# Antibody substitutions against a chemoreceptor zinc-binding domain

Our target was a chemoreceptor zinc-binding domain-containing protein from Aquitalea.

Target sequence: MNLEDALLLHFEMKLELRMAMLEGRKLDCAQIADACSCELGRWLQEEGRTNCAQYAAYLQLVENHRQFHLEAARVAELINQGQFDAASEALAVGPSRYSQLSSAVGSGIAELRKRLFQQFSH

Starting antibody Fv, numbered sequentially along each chain: VH: EVQLVESGGGLVQPGGSLRLSCAASGFTVKYGRMNWVRQAPGKGLEWVGEIRTKFAGSTTHYAESVKGRFTISRDDSKNSLYLQMNSLKTEDTAVYYCARMLYSMDSEFGNFGGFDPWGQGTTVTVSS VL: DIVMTQTPLSLSVTPGQPASISCKSSQSLLFRDGGNPLNWVLQKPGQSPQRLIYEASNRASGVPDRFSGSGSGTDFTLKISRVEAEDVGVYYCMQDLKGYTFGQGTKLEIK

Predicted starting complex, target first:
């Protein structure tokens, strides 16, 4: 998996949460909370650690990605309980914890792409 | 350098079958939300169907006009998307595009970012 | 089952003049998180469609700032502040709230 794929997968989480509300589906909150089981999480523990562990941006991304999955799972619990107004507020653009963590993860992926390009371009 | 290239179009009789292919490069197709969109001669764009990402369970969804006749699939080993078209009708005559639904990477809404890229299209003609 | 209706279906504009295209949905596109899942797509003559506007008002990369999108709920507008010859083509709106539904298209020509 490359980091373009990681960006695609990162943004899928909010769409899945939104679609679950619209479709009336239940979500697996324990699976959502587990950052290590997603494709980006596995990449961070394997190729990411091998090639990027020297960068502060990598360490920040690992922690932000973990917190992102925990926040996504909290929103999924609200959806499973039928608390759609609370879930929508938790996903709201701006100061929400979800949006701040999502932005931090996306920025971290972009920074690692830049660092890897520089590392292998000589 | 993300690209999509369709192939497999041609002339087929009503009631016939045809399989279209879409080869992806610059990204891994199973991590993309992939779509088929068609355009009949002199007409507008019409969504045909989607296959969702592996994260979303790889589920398929279709426009009512093709449901039960068309099947979307993905071959991860060839990084390719397919459209199997059965029981073809003259109304299915169109240019068929594959397209990836992009995510808004700079949007705090976490919504779709529109179709990008589009392939160049492949022409299907259903005629006696 | 969301129907998208564009007006006008054809538009002829003198270079340098503004243009405006309306798109109306059969039901509100406003999602509870405040998003507007509405896109504008341009198909130039002989070319594949290309992304123009997403999320009602965000310009895609490389789209000139003379293009702007606005609206919310059921009523959306694409404006070109100053039409140029390269803007010729068919403009489609598309909703992505439930499935993907295109408007009929608006053909823009230069007069």
């Amino acid at each position: 998996m490359n980091l373009e794929d990681a960006l695609l997968l990162h943004f899928e989480m909010k769409l899945e949460l939104r679609m679950a509300m619209l479709e009336g589906r239940k979500l697996d909150c324990a699976q959502i909370a587990d950052a290590c089981s997603c494709e980006l999480g596995r990449w961070l523990q394997e190729e990411g650690r091998t090639n990027c562990a020297q960068y502060a941006a990598y360490l920040q991304l690992v922690e932000n990605h973990r917190q992102f999955h925990l926040e996504a799972a909290r929103v999924a619990e609200l959806i499973n309980q039928g608390q759609f107004d609370a879930a929508s507020e938790a996903l709201a653009v701006g100061p929400s914890r979800y949006s701040q963590l999502s932005s931090a993860v996306g920025s971290g992926i972009a920074e690692l792409r830049k660092r890897l390009f520089q590392q292998f371009s000589h | 350098e993300v690209q999509l290239v369709e192939s497999g179009g041609g002339l087929v009789q009503p009631g016939g079958s045809l399989r279209l292919s879409c080869a992806a490069s610059g990204f891994t197709v199973k991590y993309g939300r992939m779509n088929w969109v068609r355009q009949a001669p002199g007409k507008g764009l019409e969504w045909v169907g989607e296959i969702r990402t592996k994260f979303a369970g790889s589920t398929t969804h279709y426009a009512e006009s093709v449901k039960g006749r068309f099947t979307i699939s993905r071959d991860d080993s060839k990084n390719s998307l397919y459209l199997q078209m059965n029981s073809l009708k003259t109304e299915d005559t169109a240019v068929y595009y594959c397209a990836r639904m992009l995510y808004s990477m700079d949007s705090e809404f976490g919504n779709f970012g529109g179709f990008d890229p589009w392939g160049q299209g492949t022409t299907v003609t259903v005629s006696s | 089952d969301i129907v998208m209706t564009q007006t006008p279906l054809s538009l002829s504009v003198t270079p340098g003049q503004p243009a405006s295209i309306s798109c109306k949905s059969s039901q509100s596109l406003l999602f509870r998180d405040g998003g507007n899942p509405l896109n504008w797509v341009l198909q130039k003559p002989g070319q594949s469609p290309q992304r123009l506007i997403y999320e009602a008002s965000n310009r895609a990369s490389g789209v000139p700032d003379r293009f702007s999108g606005s609206g919310s709920g059921t009523d959306f507008t694409l404006k070109i502040s100053r039409v140029e010859a390269e803007d010729v083509g068919v403009y489609y709106c598309m909703q992505d709230l439930k499935g993907y539904t295109f408007g009929q298209g608006t053909k823009l020509e230069i007069k």

Every structure here was computed, and every verdict on binding came from a prediction rather than a measurement.

## Heavy-chain arginine 100 to lysine and light-chain arginine 32 to lysine

We begin with paired lysine substitutions, which were predicted to be tolerated but were not kept. In CDR-H3, Lys100 lost arginine's salt bridge to target Glu4. In CDR-L1, Lys32 still paired with target Asp85 and touched Ser88, but no longer Phe84. Heavy-chain Ala56 gained contact with target Glu16, perhaps compensating.

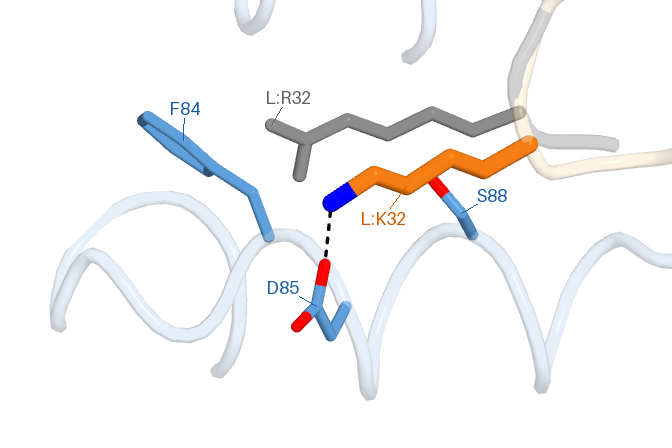
Light-chain arginine 32 (gray) to lysine (orange), with target Phe84, Asp85 and Ser88 (blue). Only one of the repeated predictions is pictured each time, with dashes for its possible hydrogen bonds; a bond that most other predictions lack is treated as absent in the text.

## Heavy-chain arginine 33 to lysine and glycine 110 to aspartate; light-chain aspartate 33 to glycine

This design ranked lower, and its placement on the target was uncertain. Heavy-chain Arg33 had formed a salt bridge with target Glu12, as had light-chain Asp33 with target Lys14, while Gly110 had grazed target Lys14 and Leu15. We cannot single out one substitution.

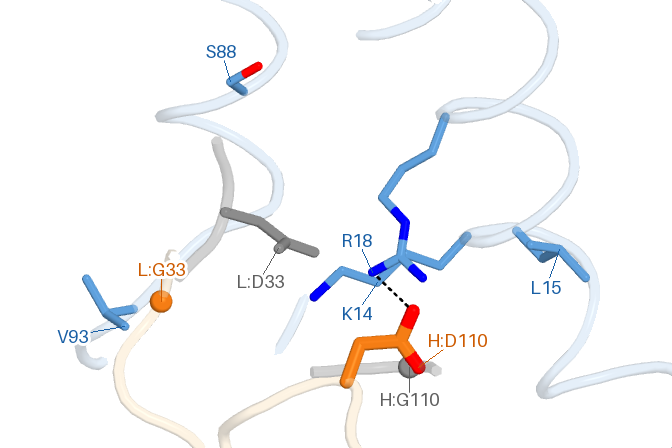
Heavy-chain glycine 110 to aspartate and light-chain aspartate 33 to glycine, near target Lys14, Leu15 and Arg18.

## Heavy-chain arginine 33 to tryptophan

With tryptophan at this CDR-H1 position, the modelled interface improved, and the design became the parent sequence for what followed. The salt bridge to target Glu12 gave way to a hydrogen bond, and the ring lay against target Leu15 and Met19. Heavy-chain Thr53 also gained a hydrogen bond to Glu12. An indole offers both a donor and a broad nonpolar face, which probably suited this mixed surface.

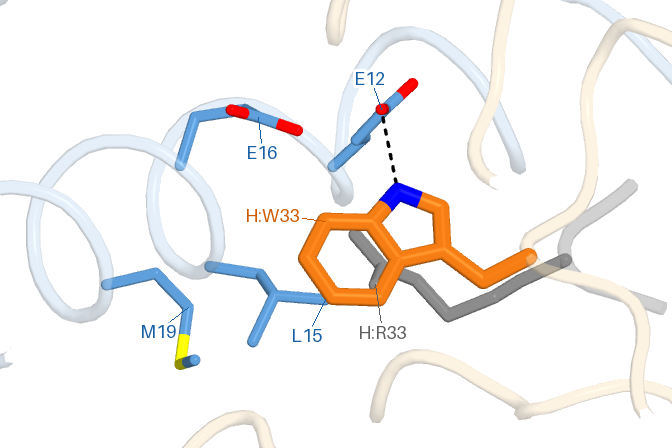
Heavy-chain arginine 33 to tryptophan, beside target Glu12, Leu15 and Met19.

## Heavy-chain arginine 52 to valine, methionine 101 to arginine and phenylalanine 112 to glutamate

Together, these substitutions were predicted to be severely damaging, leaving no reliable complex. Arg52 had paired with target Glu23, while Met101 and Phe112 had covered target Leu15. Losing that pairing, or putting charges against a leucine, could have been costly.

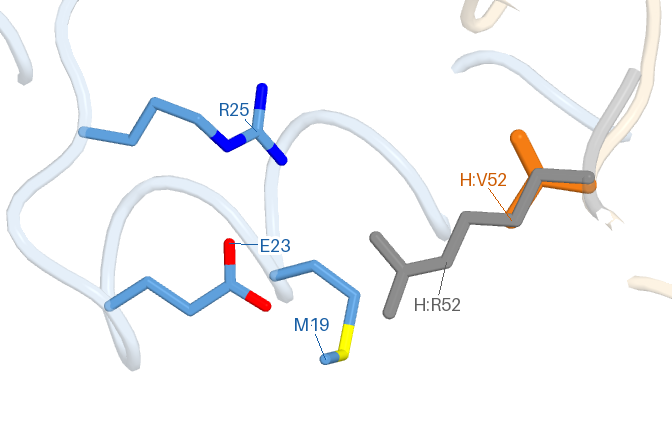
Heavy-chain arginine 52 to valine, near target Met19, Glu23 and Arg25.

## Heavy-chain tyrosine 31 to asparagine

The asparagine design was predicted to bind more weakly. Notice that this CDR-H1 residue still hydrogen-bonded to target Glu39. What changed was its packing, from target Met1, Asp5 and Glu39 to Leu9, suggesting that the ring's breadth mattered. Heavy-chain Glu108 also lost contact with target Val93.

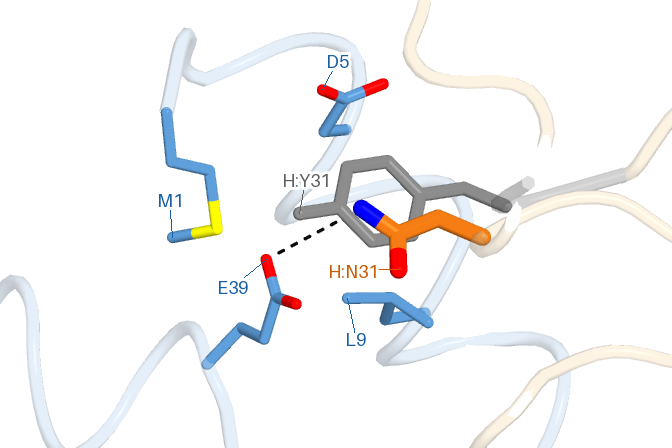
Heavy-chain tyrosine 31 to asparagine, among target Met1, Asp5, Leu9 and Glu39.

## Heavy-chain threonine 53 to isoleucine

Isoleucine at this CDR-H2 position ranked lower, with no dependable structure to inspect. Threonine had hydrogen-bonded to target Glu12, so a larger side chain without a hydroxyl was plausibly a poor neighbour for that carboxylate.

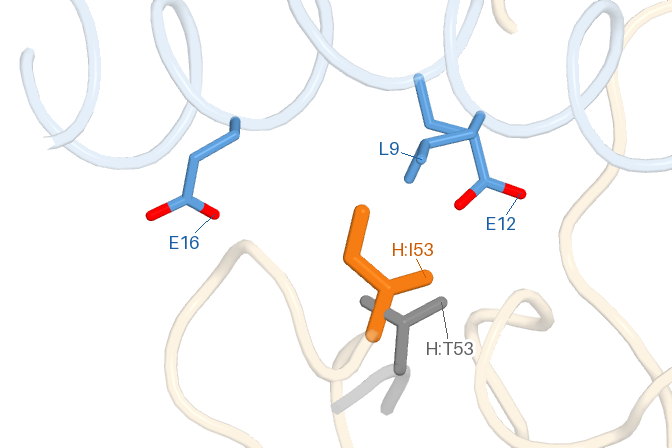
Heavy-chain threonine 53 to isoleucine, near target Leu9, Glu12 and Glu16.

## Light-chain leucine 97 to methionine

Methionine ranked about level with leucine, and the parent sequence stayed. Either nonpolar side chain reached from CDR-L3 to target Leu22. Heavy-chain Asn111 lost contact with target Lys14 at no evident cost.

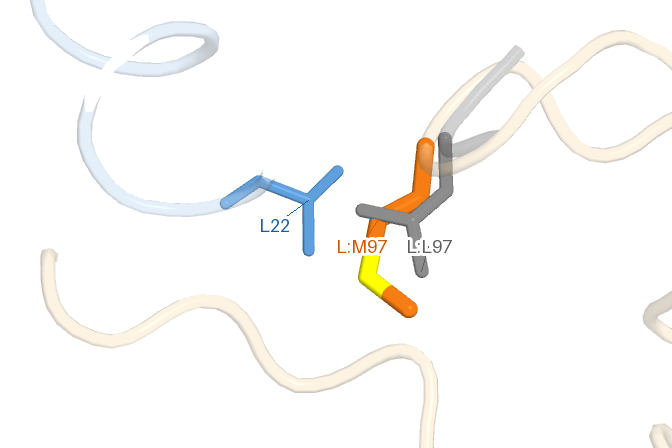
Light-chain leucine 97 to methionine, beside target Leu22.

## Heavy-chain serine 104 to arginine

Here the modelled interface deteriorated sharply, and the antibody could not be placed with confidence. Serine had only brushed target Phe11, so its contacts do not explain the result. Perhaps CDR-H3 could not accommodate a long, charged residue there.

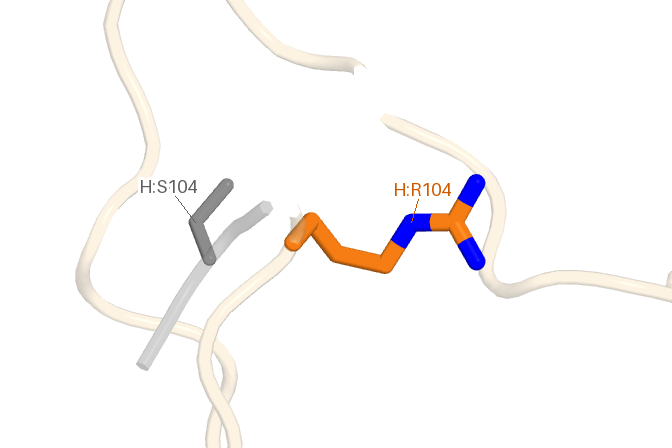
Heavy-chain serine 104 to arginine, with no target residue near enough to draw.

## Heavy-chain tyrosine 103 to isoleucine and asparagine 111 to glycine

This CDR-H3 pair was predicted to be advantageous and was carried forward. Ile103 kept tyrosine's contacts with target Phe11, Glu12 and Leu15, but not Leu8, and Gly111 gave up asparagine's contact with target Lys14. Elsewhere, heavy-chain Lys54 gained a salt bridge to target Glu39, while CDR-H1 lost some contact with target Asp5, Leu8 and Met19. These changes do not clearly explain the gain, and neither substitution can take sole credit.

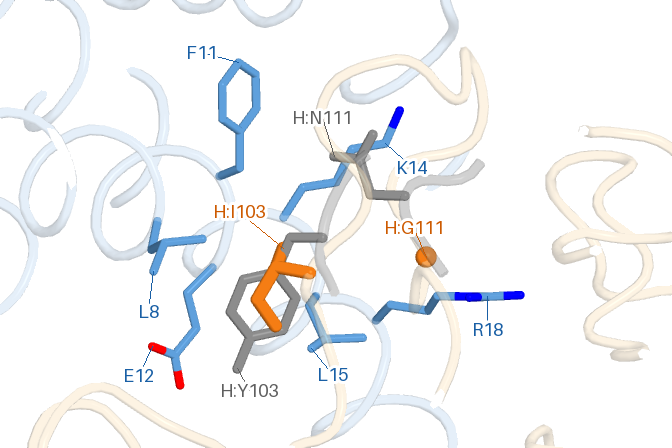
Heavy-chain tyrosine 103 to isoleucine and asparagine 111 to glycine, along target Phe11, Glu12, Lys14 and Leu15.

## Heavy-chain threonine 28 to leucine

Leucine was predicted to be tolerated at this CDR-H1 position, though it was not adopted. The hydrogen bond to target Asp5 disappeared, as did the bridge from heavy-chain Lys54 to target Glu39. Apparently neither was essential.

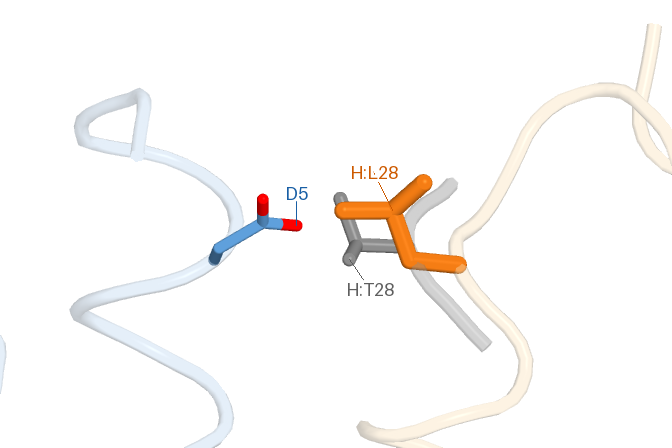
Heavy-chain threonine 28 to leucine, beside target Asp5.

## Heavy-chain tyrosine 31 to histidine, threonine 53 to leucine and phenylalanine 112 to asparagine

This combination ranked far lower and yielded no trustworthy binding geometry. It replaced the tyrosine at target Glu39, the hydroxyl at target Glu12 and the ring on target Leu15, and any of those losses might have contributed.

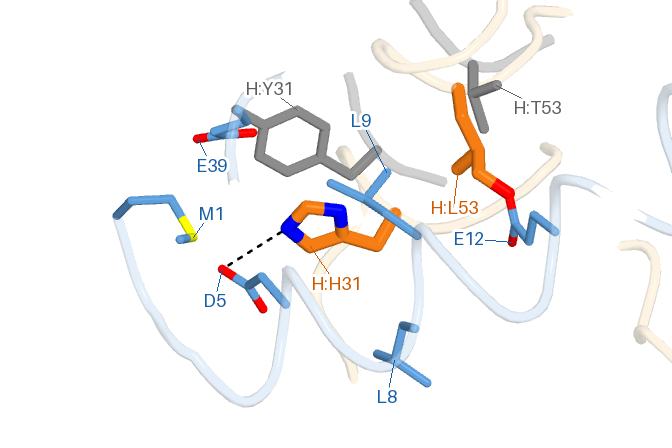
Heavy-chain tyrosine 31 to histidine and threonine 53 to leucine, near target Met1, Asp5, Glu12 and Glu39.

## Heavy-chain threonine 53 to valine

Valine was predicted to be damaging. This is a useful comparison, because valine has nearly threonine's shape, with a methyl in place of the hydroxyl. It still touched target Glu12 but could not hydrogen-bond, which points to the hydroxyl as the valuable feature. Heavy-chain Lys54 also lost its bridge to target Glu39.

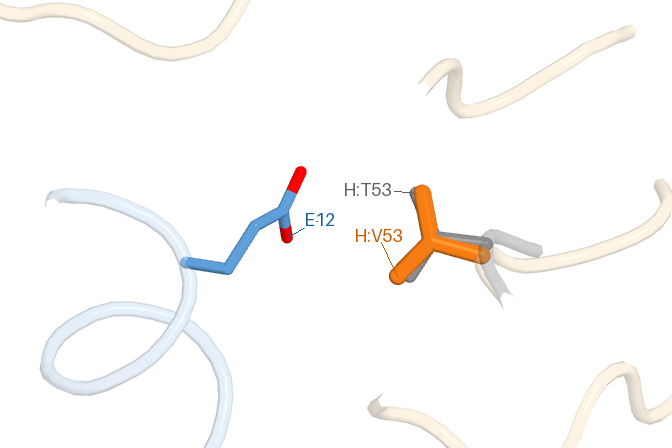
Heavy-chain threonine 53 to valine, beside target Glu12.

## Light-chain proline 37 to phenylalanine

The phenylalanine design was predicted to bind more tightly and became the parent sequence. Proline, in CDR-L1, had scarcely reached target Arg18, whereas the aromatic ring rested against Arg18 and Leu22, probably filling unused space. Heavy-chain Phe109 also gained a backbone hydrogen bond to target Lys14.

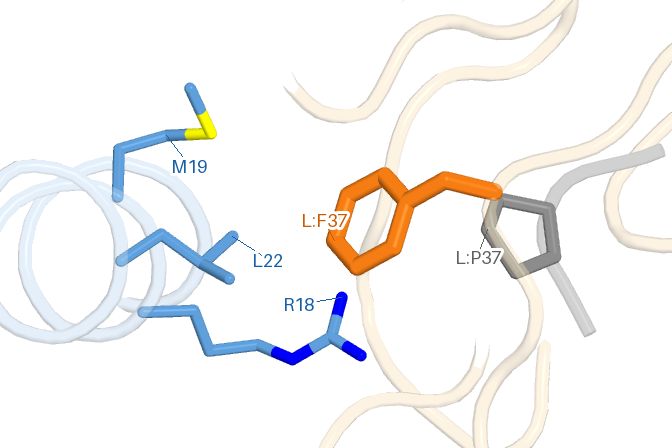
Light-chain proline 37 to phenylalanine, near target Arg18, Met19 and Leu22.

## Heavy-chain threonine 53 to serine and isoleucine 103 to tryptophan; light-chain leucine 97 to methionine

This design ranked higher, and all three substitutions were kept. Ser53 preserved the hydrogen bond to target Glu12, and Met97 stayed on target Leu22. Trp103 retained isoleucine's contacts and extended to target Leu8, hydrogen-bonding to its backbone.

Elsewhere, heavy-chain Lys30 gained a salt bridge to target Glu39, heavy-chain Phe109 lost its bond to target Lys14, and light-chain Phe37 left target Arg18. Tryptophan's wider reach is a tempting explanation, but that substitution was never tested alone.

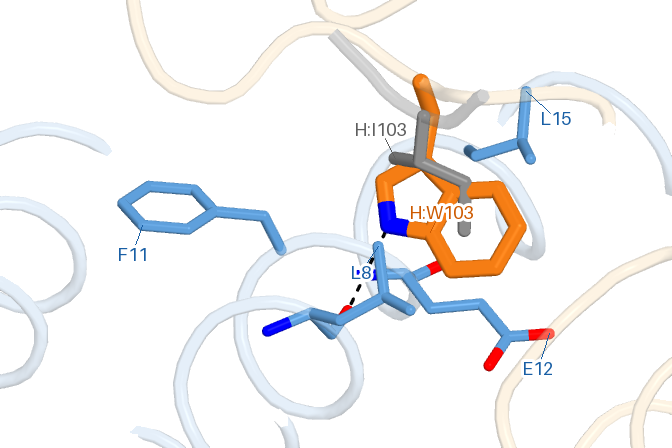
Heavy-chain isoleucine 103 to tryptophan, among target Leu8, Phe11, Glu12 and Leu15.

## Light-chain methionine 97 to aspartate

With aspartate, the modelled interface deteriorated. Contact with target Leu22 all but vanished, presumably because a short, charged side chain could not cover a leucine as methionine had.

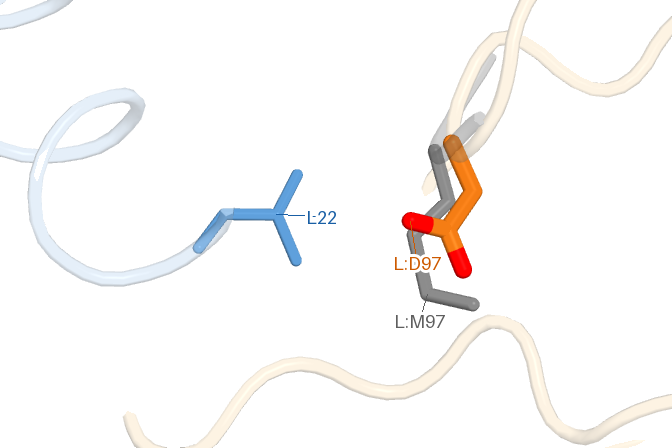
Light-chain methionine 97 to aspartate, beside target Leu22.

## Heavy-chain serine 53 to arginine and phenylalanine 109 to aspartate; light-chain arginine 32 to glutamate

This design was predicted to bind far more weakly, and its orientation was unresolved. Ser53 had bonded to target Glu12, the Phe109 backbone to target Arg18, and Arg32 to target Asp85. Repulsion between the new glutamate and Asp85 was one possible cause among several.

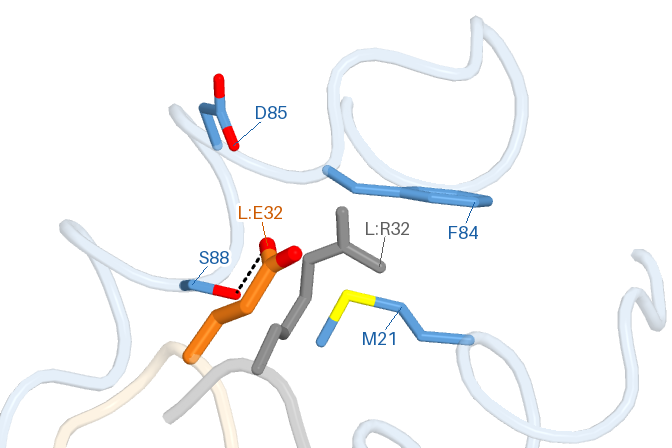
Light-chain arginine 32 to glutamate, near target Phe84, Asp85 and Ser88.

## Heavy-chain tyrosine 31 to glutamate, arginine 52 to asparagine and glycine 110 to isoleucine

These substitutions ranked far lower, without a credible model of the complex. Glu31 may have been repelled by target Asp5 and Glu39, and Asn52 lacked the charge to pair with target Glu23. Ile110 might also have crowded target Lys14, Leu15 and Arg18, which glycine had merely skimmed.

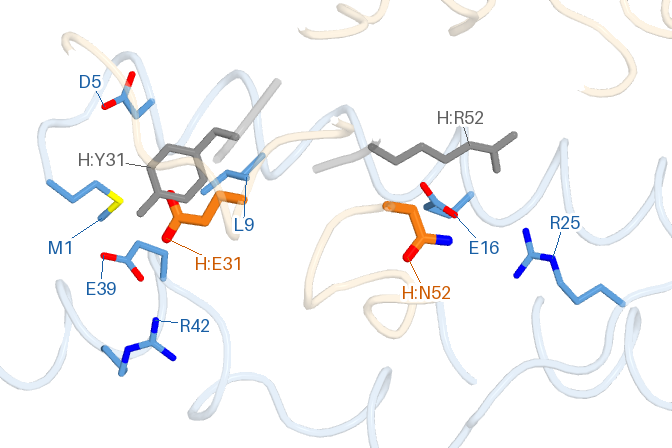
Heavy-chain tyrosine 31 to glutamate and arginine 52 to asparagine, near target Asp5, Arg25 and Glu39.

## The substitutions carried forward

The best design overall combined heavy-chain Trp33, Ser53, Trp103 and Gly111 with light-chain Phe37 and Met97. It ranked far higher than the start, and its interface was predicted with confidence.

Final sequence: VH: EVQLVESGGGLVQPGGSLRLSCAASGFTVKYGWMNWVRQAPGKGLEWVGEIRSKFAGSTTHYAESVKGRFTISRDDSKNSLYLQMNSLKTEDTAVYYCARMLWSMDSEFGGFGGFDPWGQGTTVTVSS VL: DIVMTQTPLSLSVTPGQPASISCKSSQSLLFRDGGNFLNWVLQKPGQSPQRLIYEASNRASGVPDRFSGSGSGTDFTLKISRVEAEDVGVYYCMQDMKGYTFGQGTKLEIK

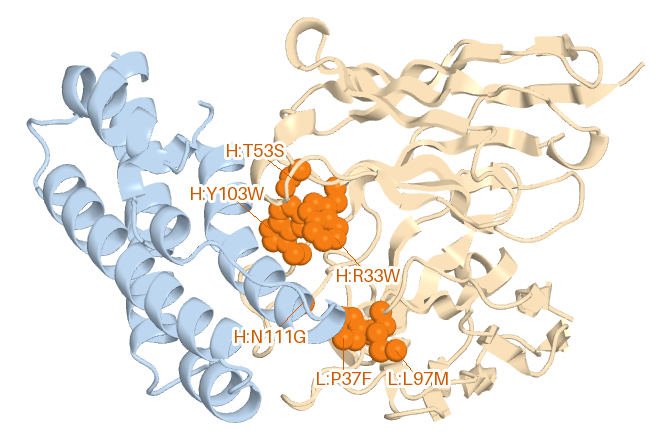
The final complex, with the target pale blue, the antibody pale orange and substituted side chains as orange spheres.

So what did this target want? The predictions favored large nonpolar side chains along the target helix from Leu8 to Leu22: heavy-chain Trp33, Trp103 and Phe112 around Leu15, and light-chain Phe37 with leucine or methionine at 97 against Leu22. They also favored hydrogen-bond donors for target Glu12, from heavy-chain Trp33 and a small hydroxyl residue at 53, and a tyrosine at heavy-chain 31 beside target Glu39. Heavy-chain Arg52 and light-chain Arg32 kept their salt bridges, though neither was tested alone.

The predictions argued against losing the hydroxyl at heavy-chain 53, shrinking heavy-chain Tyr31, or placing aspartate at light-chain 97 or arginine at heavy-chain 104. Broadly, they favored covering the helix's nonpolar face while giving its glutamates polar partners.